Student: What are the target and the starting binder?

Tutor: The target is a stress-response A/B barrel domain-containing protein from Actinomycetes, possibly just one domain of it: MTVHMGMLTLVETSTLADRESIRDGLEALVGVVPGLEKADVHFDLGLKDGNAALVFAMTFDSEESWRGYGAHPAHVAVIQERIAPVLASKSFVQIDGPLA

The starting design is a 94-residue minibinder: SVPGLAAELKALFDELRDERGEVHAEAFAIGARELADEVMEILEEHIGVVIEYYALKRAGELSPRVVRRLKREVRELQREVRAVQREVRREARR

Student: Where do they meet?

Tutor: The binder's first two helices lie against a mostly helical stretch of the target, from Glu64 to Glu81, and a loop patch formed by Val11 and Ala84 to Leu87, with the strand residue Lys90 nearby. All structures and binding effects here are computed predictions, not experimental measurements.

Student: What happens with His24→Val + Val50→Leu + Arg58→Val in the binder?

Tutor: The modelled interaction gets much weaker. Val24 still touches the target's Ala71, and Leu50 adds target Ala84 to its contact with Gln80. But Arg58, on helix 2, rests against the target's Val11 and hydrogen-bonds to the Pro85 backbone, and valine does neither. That loss may be the main cost, and a new salt bridge from binder Glu44 to target Lys90 does not rescue the mutant.

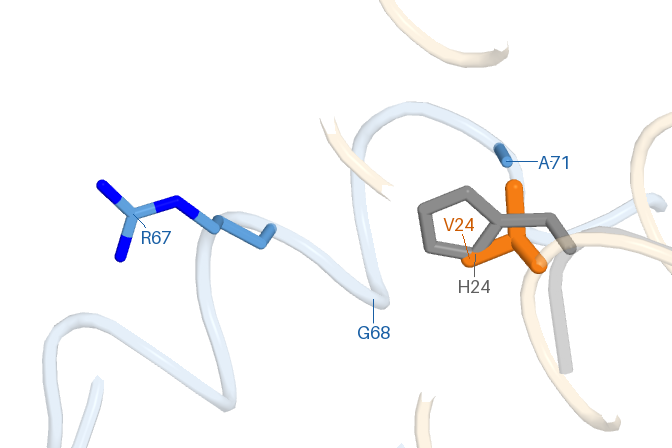
His24→Val near target Arg67, Gly68 and Ala71, with the old side chain gray, the new one orange and target residues blue. Dashes in these pictures mark polar contacts in a single prediction; a bond that most other predictions lack is treated as absent in the text.

Student: And Met40→Gly + Tyr54→Val + Arg58→Met?

Tutor: This is expected to hurt badly, and no reliable binding arrangement emerges. In the starting design, Met40 covers the target's Gly70 and Ala71, while Tyr54 lies on its Ala84 and Pro85. Glycine and valine offer far less surface, and methionine lacks arginine's hydrogen-bond donors. Any of the three could be responsible.

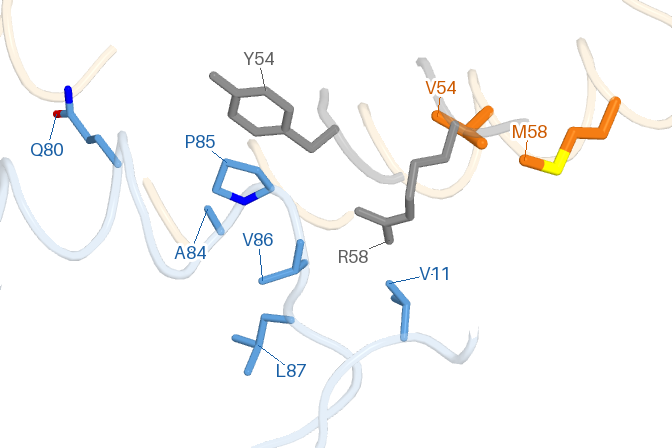
Arg58→Met and Tyr54→Val, laid onto the earlier pose, with target Val11, Gln80 and Ala84 to Leu87.

Student: How does Asp18→Val + Phe28→His + Ile47→Asp fare?

Tutor: Predicted binding falls sharply. Val18 gives up only a faint touch on target Pro73. His28 hydrogen-bonds to target Glu64 but loses phenylalanine's contact with Arg67. Asp47 trades packing on target Ile79 for a hydrogen bond to Gln80, while binder Asp14 and Arg17 lose hold of that glutamine. Putting a charge where two isoleucines met is a plausible cost.

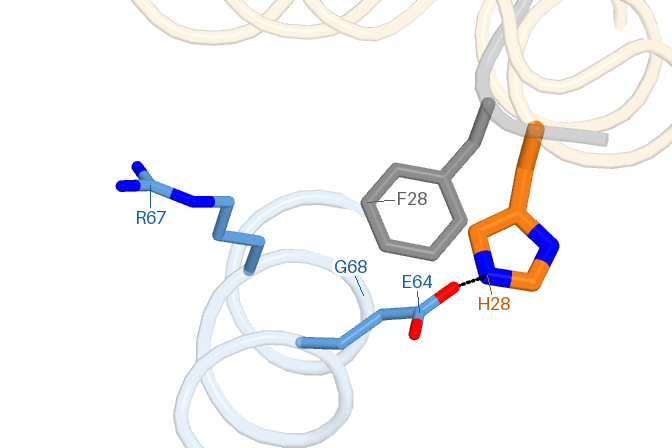
Phe28→His beside target Glu64, Arg67 and Gly68.

Student: What about Phe13→Ile + Met40→Leu?

Tutor: The modelled interaction becomes far weaker. Either side chain at position 13 only grazes the target's Gln80. Leu40 keeps target Gly70 and Ala71 and adds Arg67, while binder Arg17 slips off target Pro73. These small shifts do not explain so large a drop.

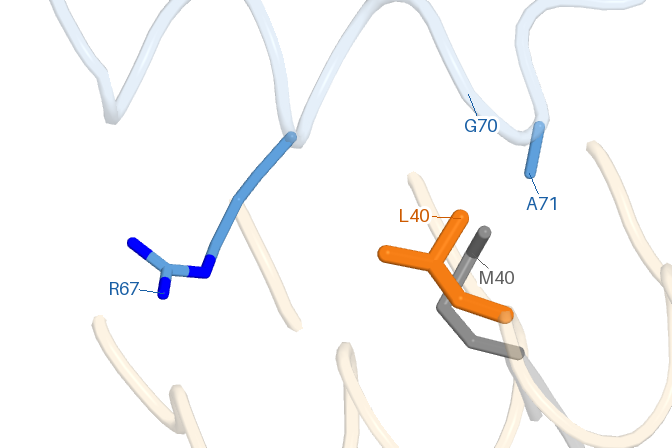
Met40→Leu with target Arg67, Gly70 and Ala71.

Student: What does Arg17→Lys + Leu43→Ile + Tyr54→Trp do?

Tutor: It is expected to hurt severely, leaving the binder's placement uncertain. Arg17, on helix 1, normally stretches across the target's Pro73, Val76, Ala77 and Gln80, and Leu43 meets its Val76. Lysine lacks arginine's flat tip, isoleucine branches closer to the backbone, and tryptophan is bulkier than tyrosine. Shape may therefore matter even when the chemistry is similar.

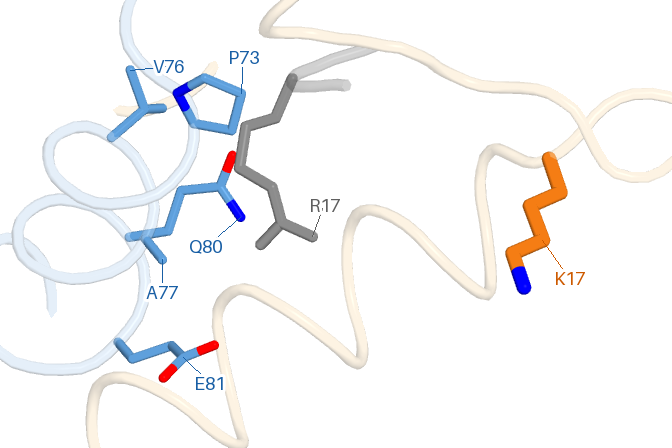
Arg17→Lys, laid onto the earlier pose, with target Pro73, Val76, Ala77, Gln80 and Glu81.

Student: And Asp14→Ser + Tyr54→His + Arg58→Ser?

Tutor: The modelled interaction weakens greatly, with no trustworthy arrangement to inspect. The original Asp14 hydrogen-bonds to the target's Gln80, and Tyr54 and Arg58 cover its loop patch. All three replacements are smaller, so they may simply fall short.

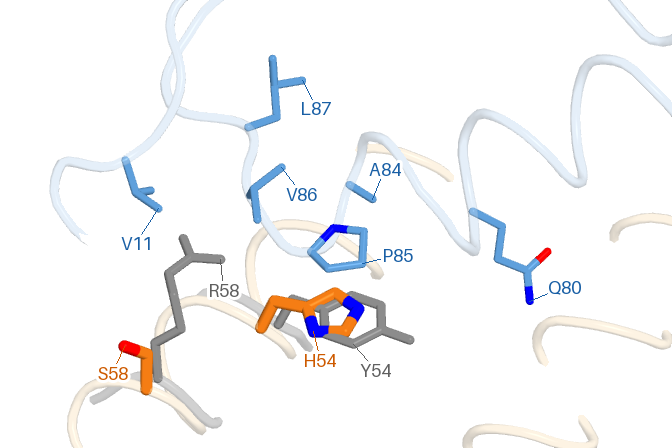
Tyr54→His and Arg58→Ser near target Val11, Gln80 and Ala84 to Leu87.

Student: How about Phe28→Met + Glu44→Asp + Ile51→Leu?

Tutor: The modelled interaction gets stronger, and all three mutations carry forward in the best design so far. On helix 2, Ile51 touches only the target's Leu87, whereas Leu51 also reaches Ala84. Met28 keeps target Glu64 but lets go of Arg67, and position 44 has no stable contact either way. Leucine may fit the nonpolar patch better, though its effect is not isolated.

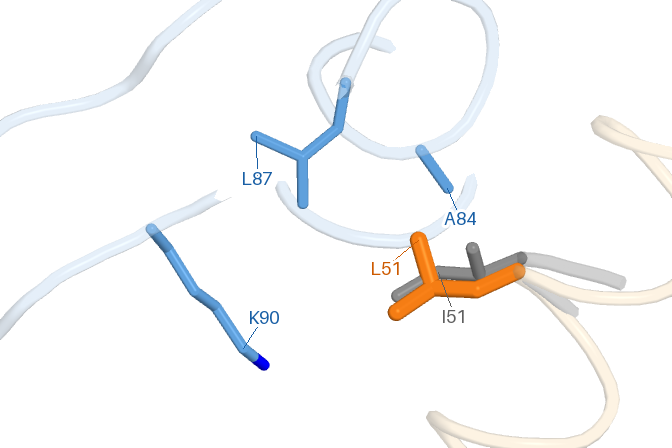
Ile51→Leu with target Ala84, Leu87 and Lys90.

Student: What follows from Asp18→Ala + Leu51→Ala on that design?

Tutor: Expect it to hurt a great deal. Ala51 loses both Ala84 and Leu87 on the target, Ala18 no longer brushes its Pro73, and binder Arg17 comes away from target Gln80. Since Asp18 makes so little contact, the missing leucine is the likelier cause.

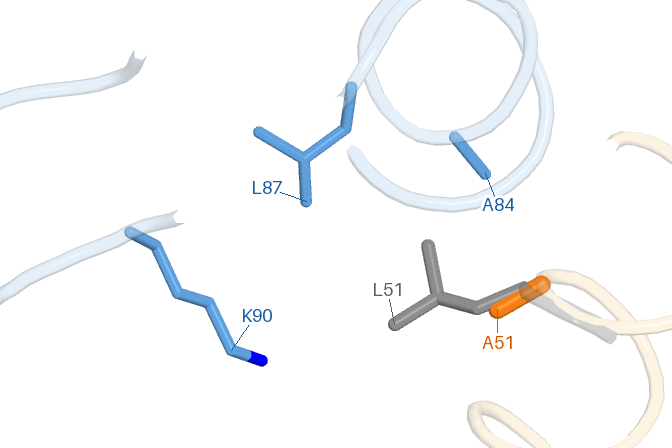
Leu51→Ala with target Ala84, Leu87 and Lys90.

Student: And Glu34→Arg + Met40→Pro?

Tutor: Predicted binding is much weaker, and the binder finds no dependable position. Glu34 has no lasting target contact to lose. Proline, however, removes the methionine covering target Gly70 and Ala71 and cannot donate a backbone hydrogen bond, so it may also distort helix 2.

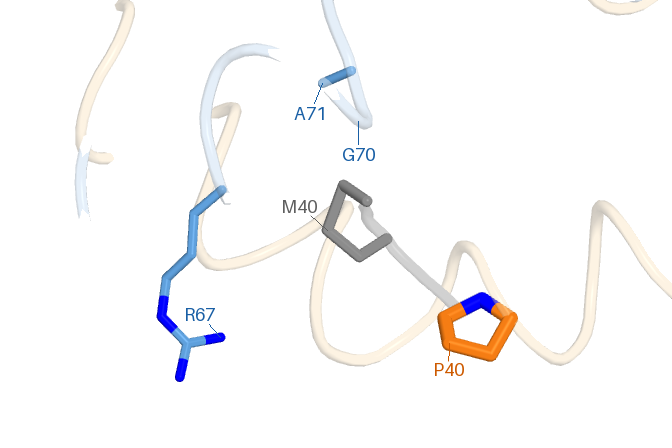
Met40→Pro, laid onto the earlier pose, with target Arg67, Gly70 and Ala71.

Student: What comes of His46→Asn + Tyr54→Gln?

Tutor: The pair is expected to hurt substantially. His46 hydrogen-bonds to the target's Gln80, but Asn46 hardly reaches it, and binder Asp14 and Arg17 also lose their contacts there. Gln54 still lies on target Ala84 and Pro85, though a polar amide probably covers them less well than a ring. Both sites could contribute.

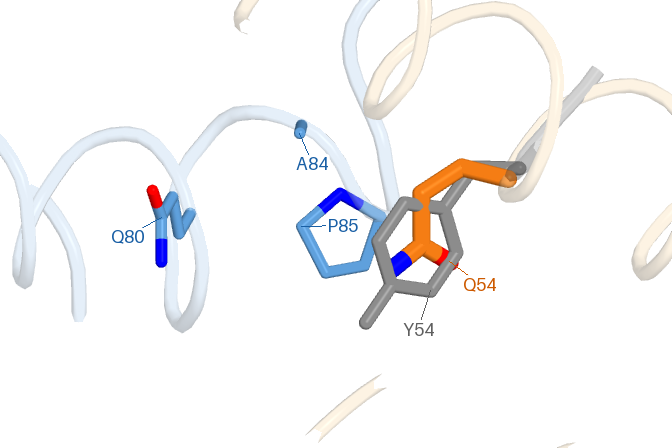
Tyr54→Gln with target Gln80, Ala84 and Pro85.

Student: How does Phe13→Trp + Val50→Asp compare?

Tutor: The modelled interaction is essentially unchanged, so neither mutation is kept. Trp13 only skims the target's Gln80, like phenylalanine. Asp50 replaces valine's packing on Gln80 with a hydrogen bond, and binder Arg17 makes the same switch, while Asp14 and His46 lose their bonds to it. The glutamine seems to exchange partners at little net cost.

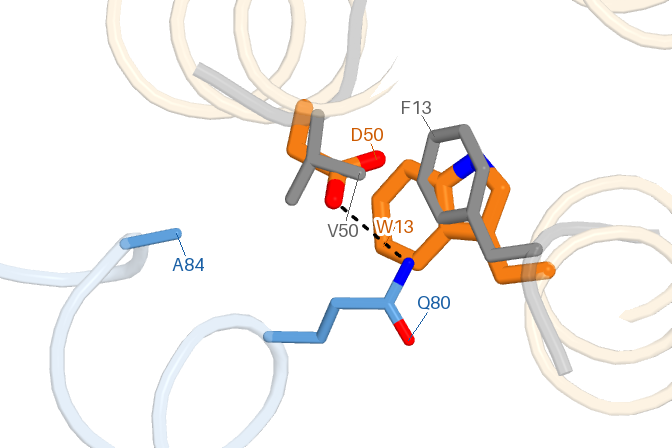
Val50→Asp and Phe13→Trp near target Gln80 and Ala84.

Student: What about Arg33→Lys + Leu51→Trp?

Tutor: The modelled interaction gets weaker. Lys33 avoids arginine's close approach to the like-charged Arg67 of the target. Trp51 keeps target Leu87, hydrogen-bonds to its backbone and reaches Ser89, but leaves Ala84. Binder Arg20 also gains a bond to the target's Ala71 backbone. The large ring may fit less snugly than leucine, despite the added bonds.

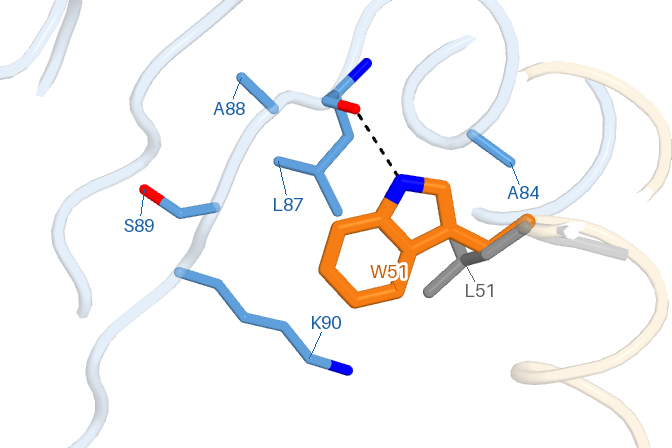
Leu51→Trp with target Ala84 and Leu87 to Lys90.

Student: And Arg17→Thr + Arg33→His + Arg58→Glu?

Tutor: This should hurt heavily, according to the prediction, and no convincing complex forms. Threonine is probably too short to span the target's Pro73 to Gln80, and glutamate cannot donate Arg58's hydrogen bonds to the backbone of target Pro85 and, in this design, Leu87. Any relief of repulsion between position 33 and target Arg67 is not enough.

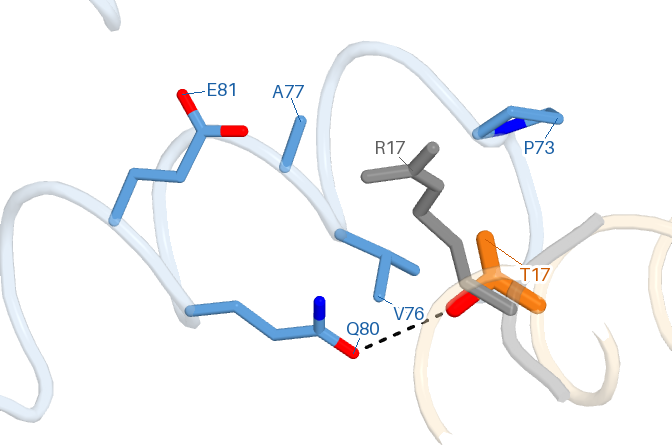
Arg17→Thr with target Pro73, Val76, Ala77, Gln80 and Glu81.

Student: What happens with Arg20→Glu + Glu61→Arg?

Tutor: These are expected to help, and both join the best design so far. Arg20, on helix 1, just brushes the target's Val76. Glu20 makes no stable target contact, nor does either residue at loop position 61. Binder Leu43 gains target Ala71, but it also does so in mutants that bring no improvement, so the contacts leave this result unexplained.

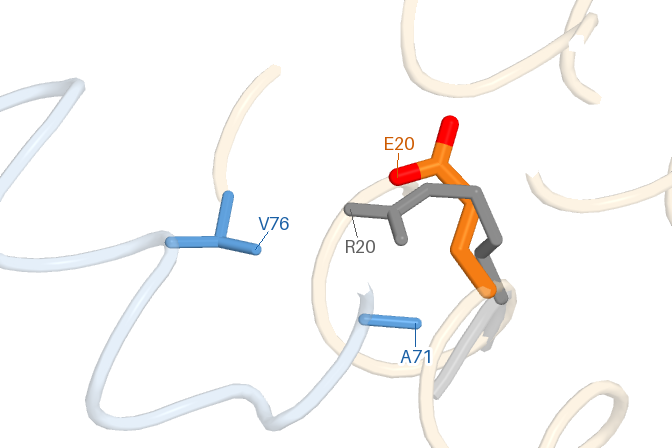
Arg20→Glu near target Ala71 and Val76.

Student: How does Phe13→Tyr + Asp37→Asn do?

Tutor: Predicted binding stays about level, and the best design so far stands. Tyr13 settles more fully against the target's Gln80 than phenylalanine does, while position 37 remains out of steady contact. The extra packing brings no evident benefit.

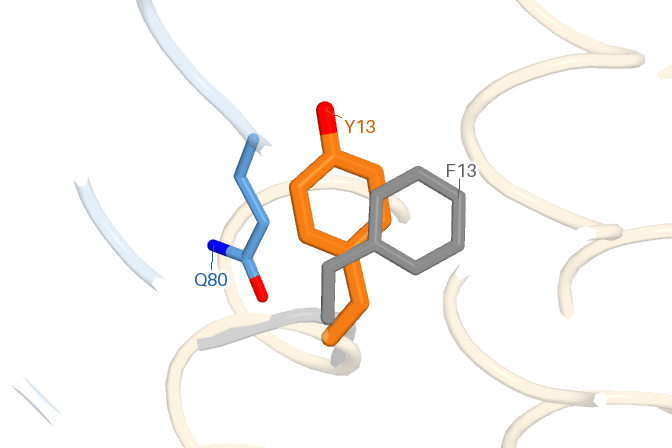
Phe13→Tyr beside target Gln80.

Student: And Phe13→Tyr + Asp14→Tyr + Val50→Ile?

Tutor: The modelled interaction gets far weaker. Tyr14 removes a negative charge near the target's Glu81, but loses aspartate's hydrogen bond to Gln80 and only grazes both residues. Tyr13 makes a backbone hydrogen bond with Gln80, and Ile50 packs against it as valine does. Tyr13 is tolerated in the previous mutant, so suspicion falls on the other two, perhaps through crowding.

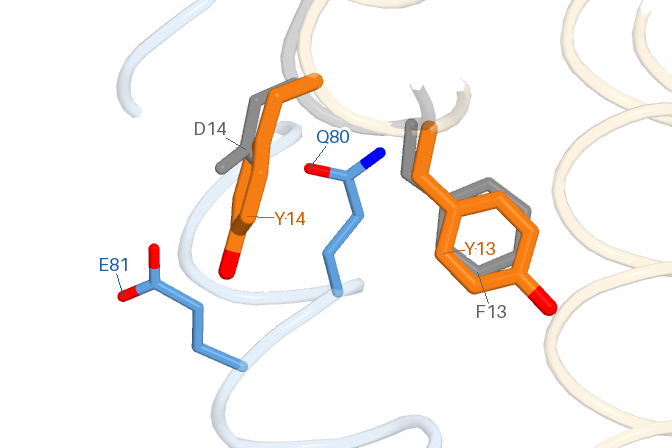
Asp14→Tyr and Phe13→Tyr near target Gln80 and Glu81.

Student: Which design is best overall?

Tutor: The one carrying Arg20→Glu + Phe28→Met + Glu44→Asp + Ile51→Leu + Glu61→Arg. Its predicted binding is far stronger than the starting design's, and its interface is modelled with confidence. Its sequence is: SVPGLAAELKALFDELRDEEGEVHAEAMAIGARELADEVMEILDEHIGVVLEYYALKRAGRLSPRVVRRLKREVRELQREVRAVQREVRREARR

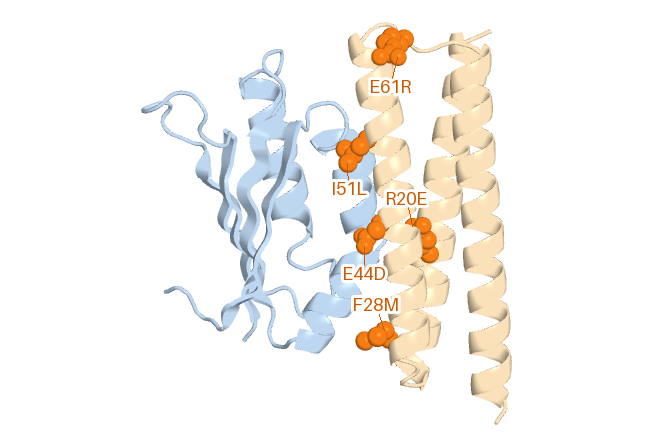
The whole final complex, with the target pale blue, the binder pale orange and side chains that differ from the start as orange spheres.

Student: So what does this target want from a binder?

Tutor: The predictions favor close nonpolar packing supported by a few hydrogen bonds, although every mutant combines mutations, so individual roles are inferred. On the target's loop patch, they favor a medium-sized aliphatic residue, Leu51, against Ala84 and Leu87, the ring of Tyr54 over Ala84 and Pro85, and the long donor Arg58 reaching the backbone.

Along the target's helices, they favor Arg17 across Pro73 to Gln80, flexible Met40 over Gly70 and Ala71, and hydrophobic Leu43 and Ile47 against Val76 and Ile79. His24 and Met28 complete the edge, touching target Ala71 and Arg67 in the final model. The target's Gln80 appears to suit compact polar partners such as Asp14 and His46, with Val50 alongside, and tolerates some rearrangement.

They disfavor designs that replace Arg17, Met40, Tyr54 or Arg58, put a charge at 47, make 51 tiny or bulky, or add a large ring at 14. Extra hydrogen bonds alone are no assurance of stronger predicted binding.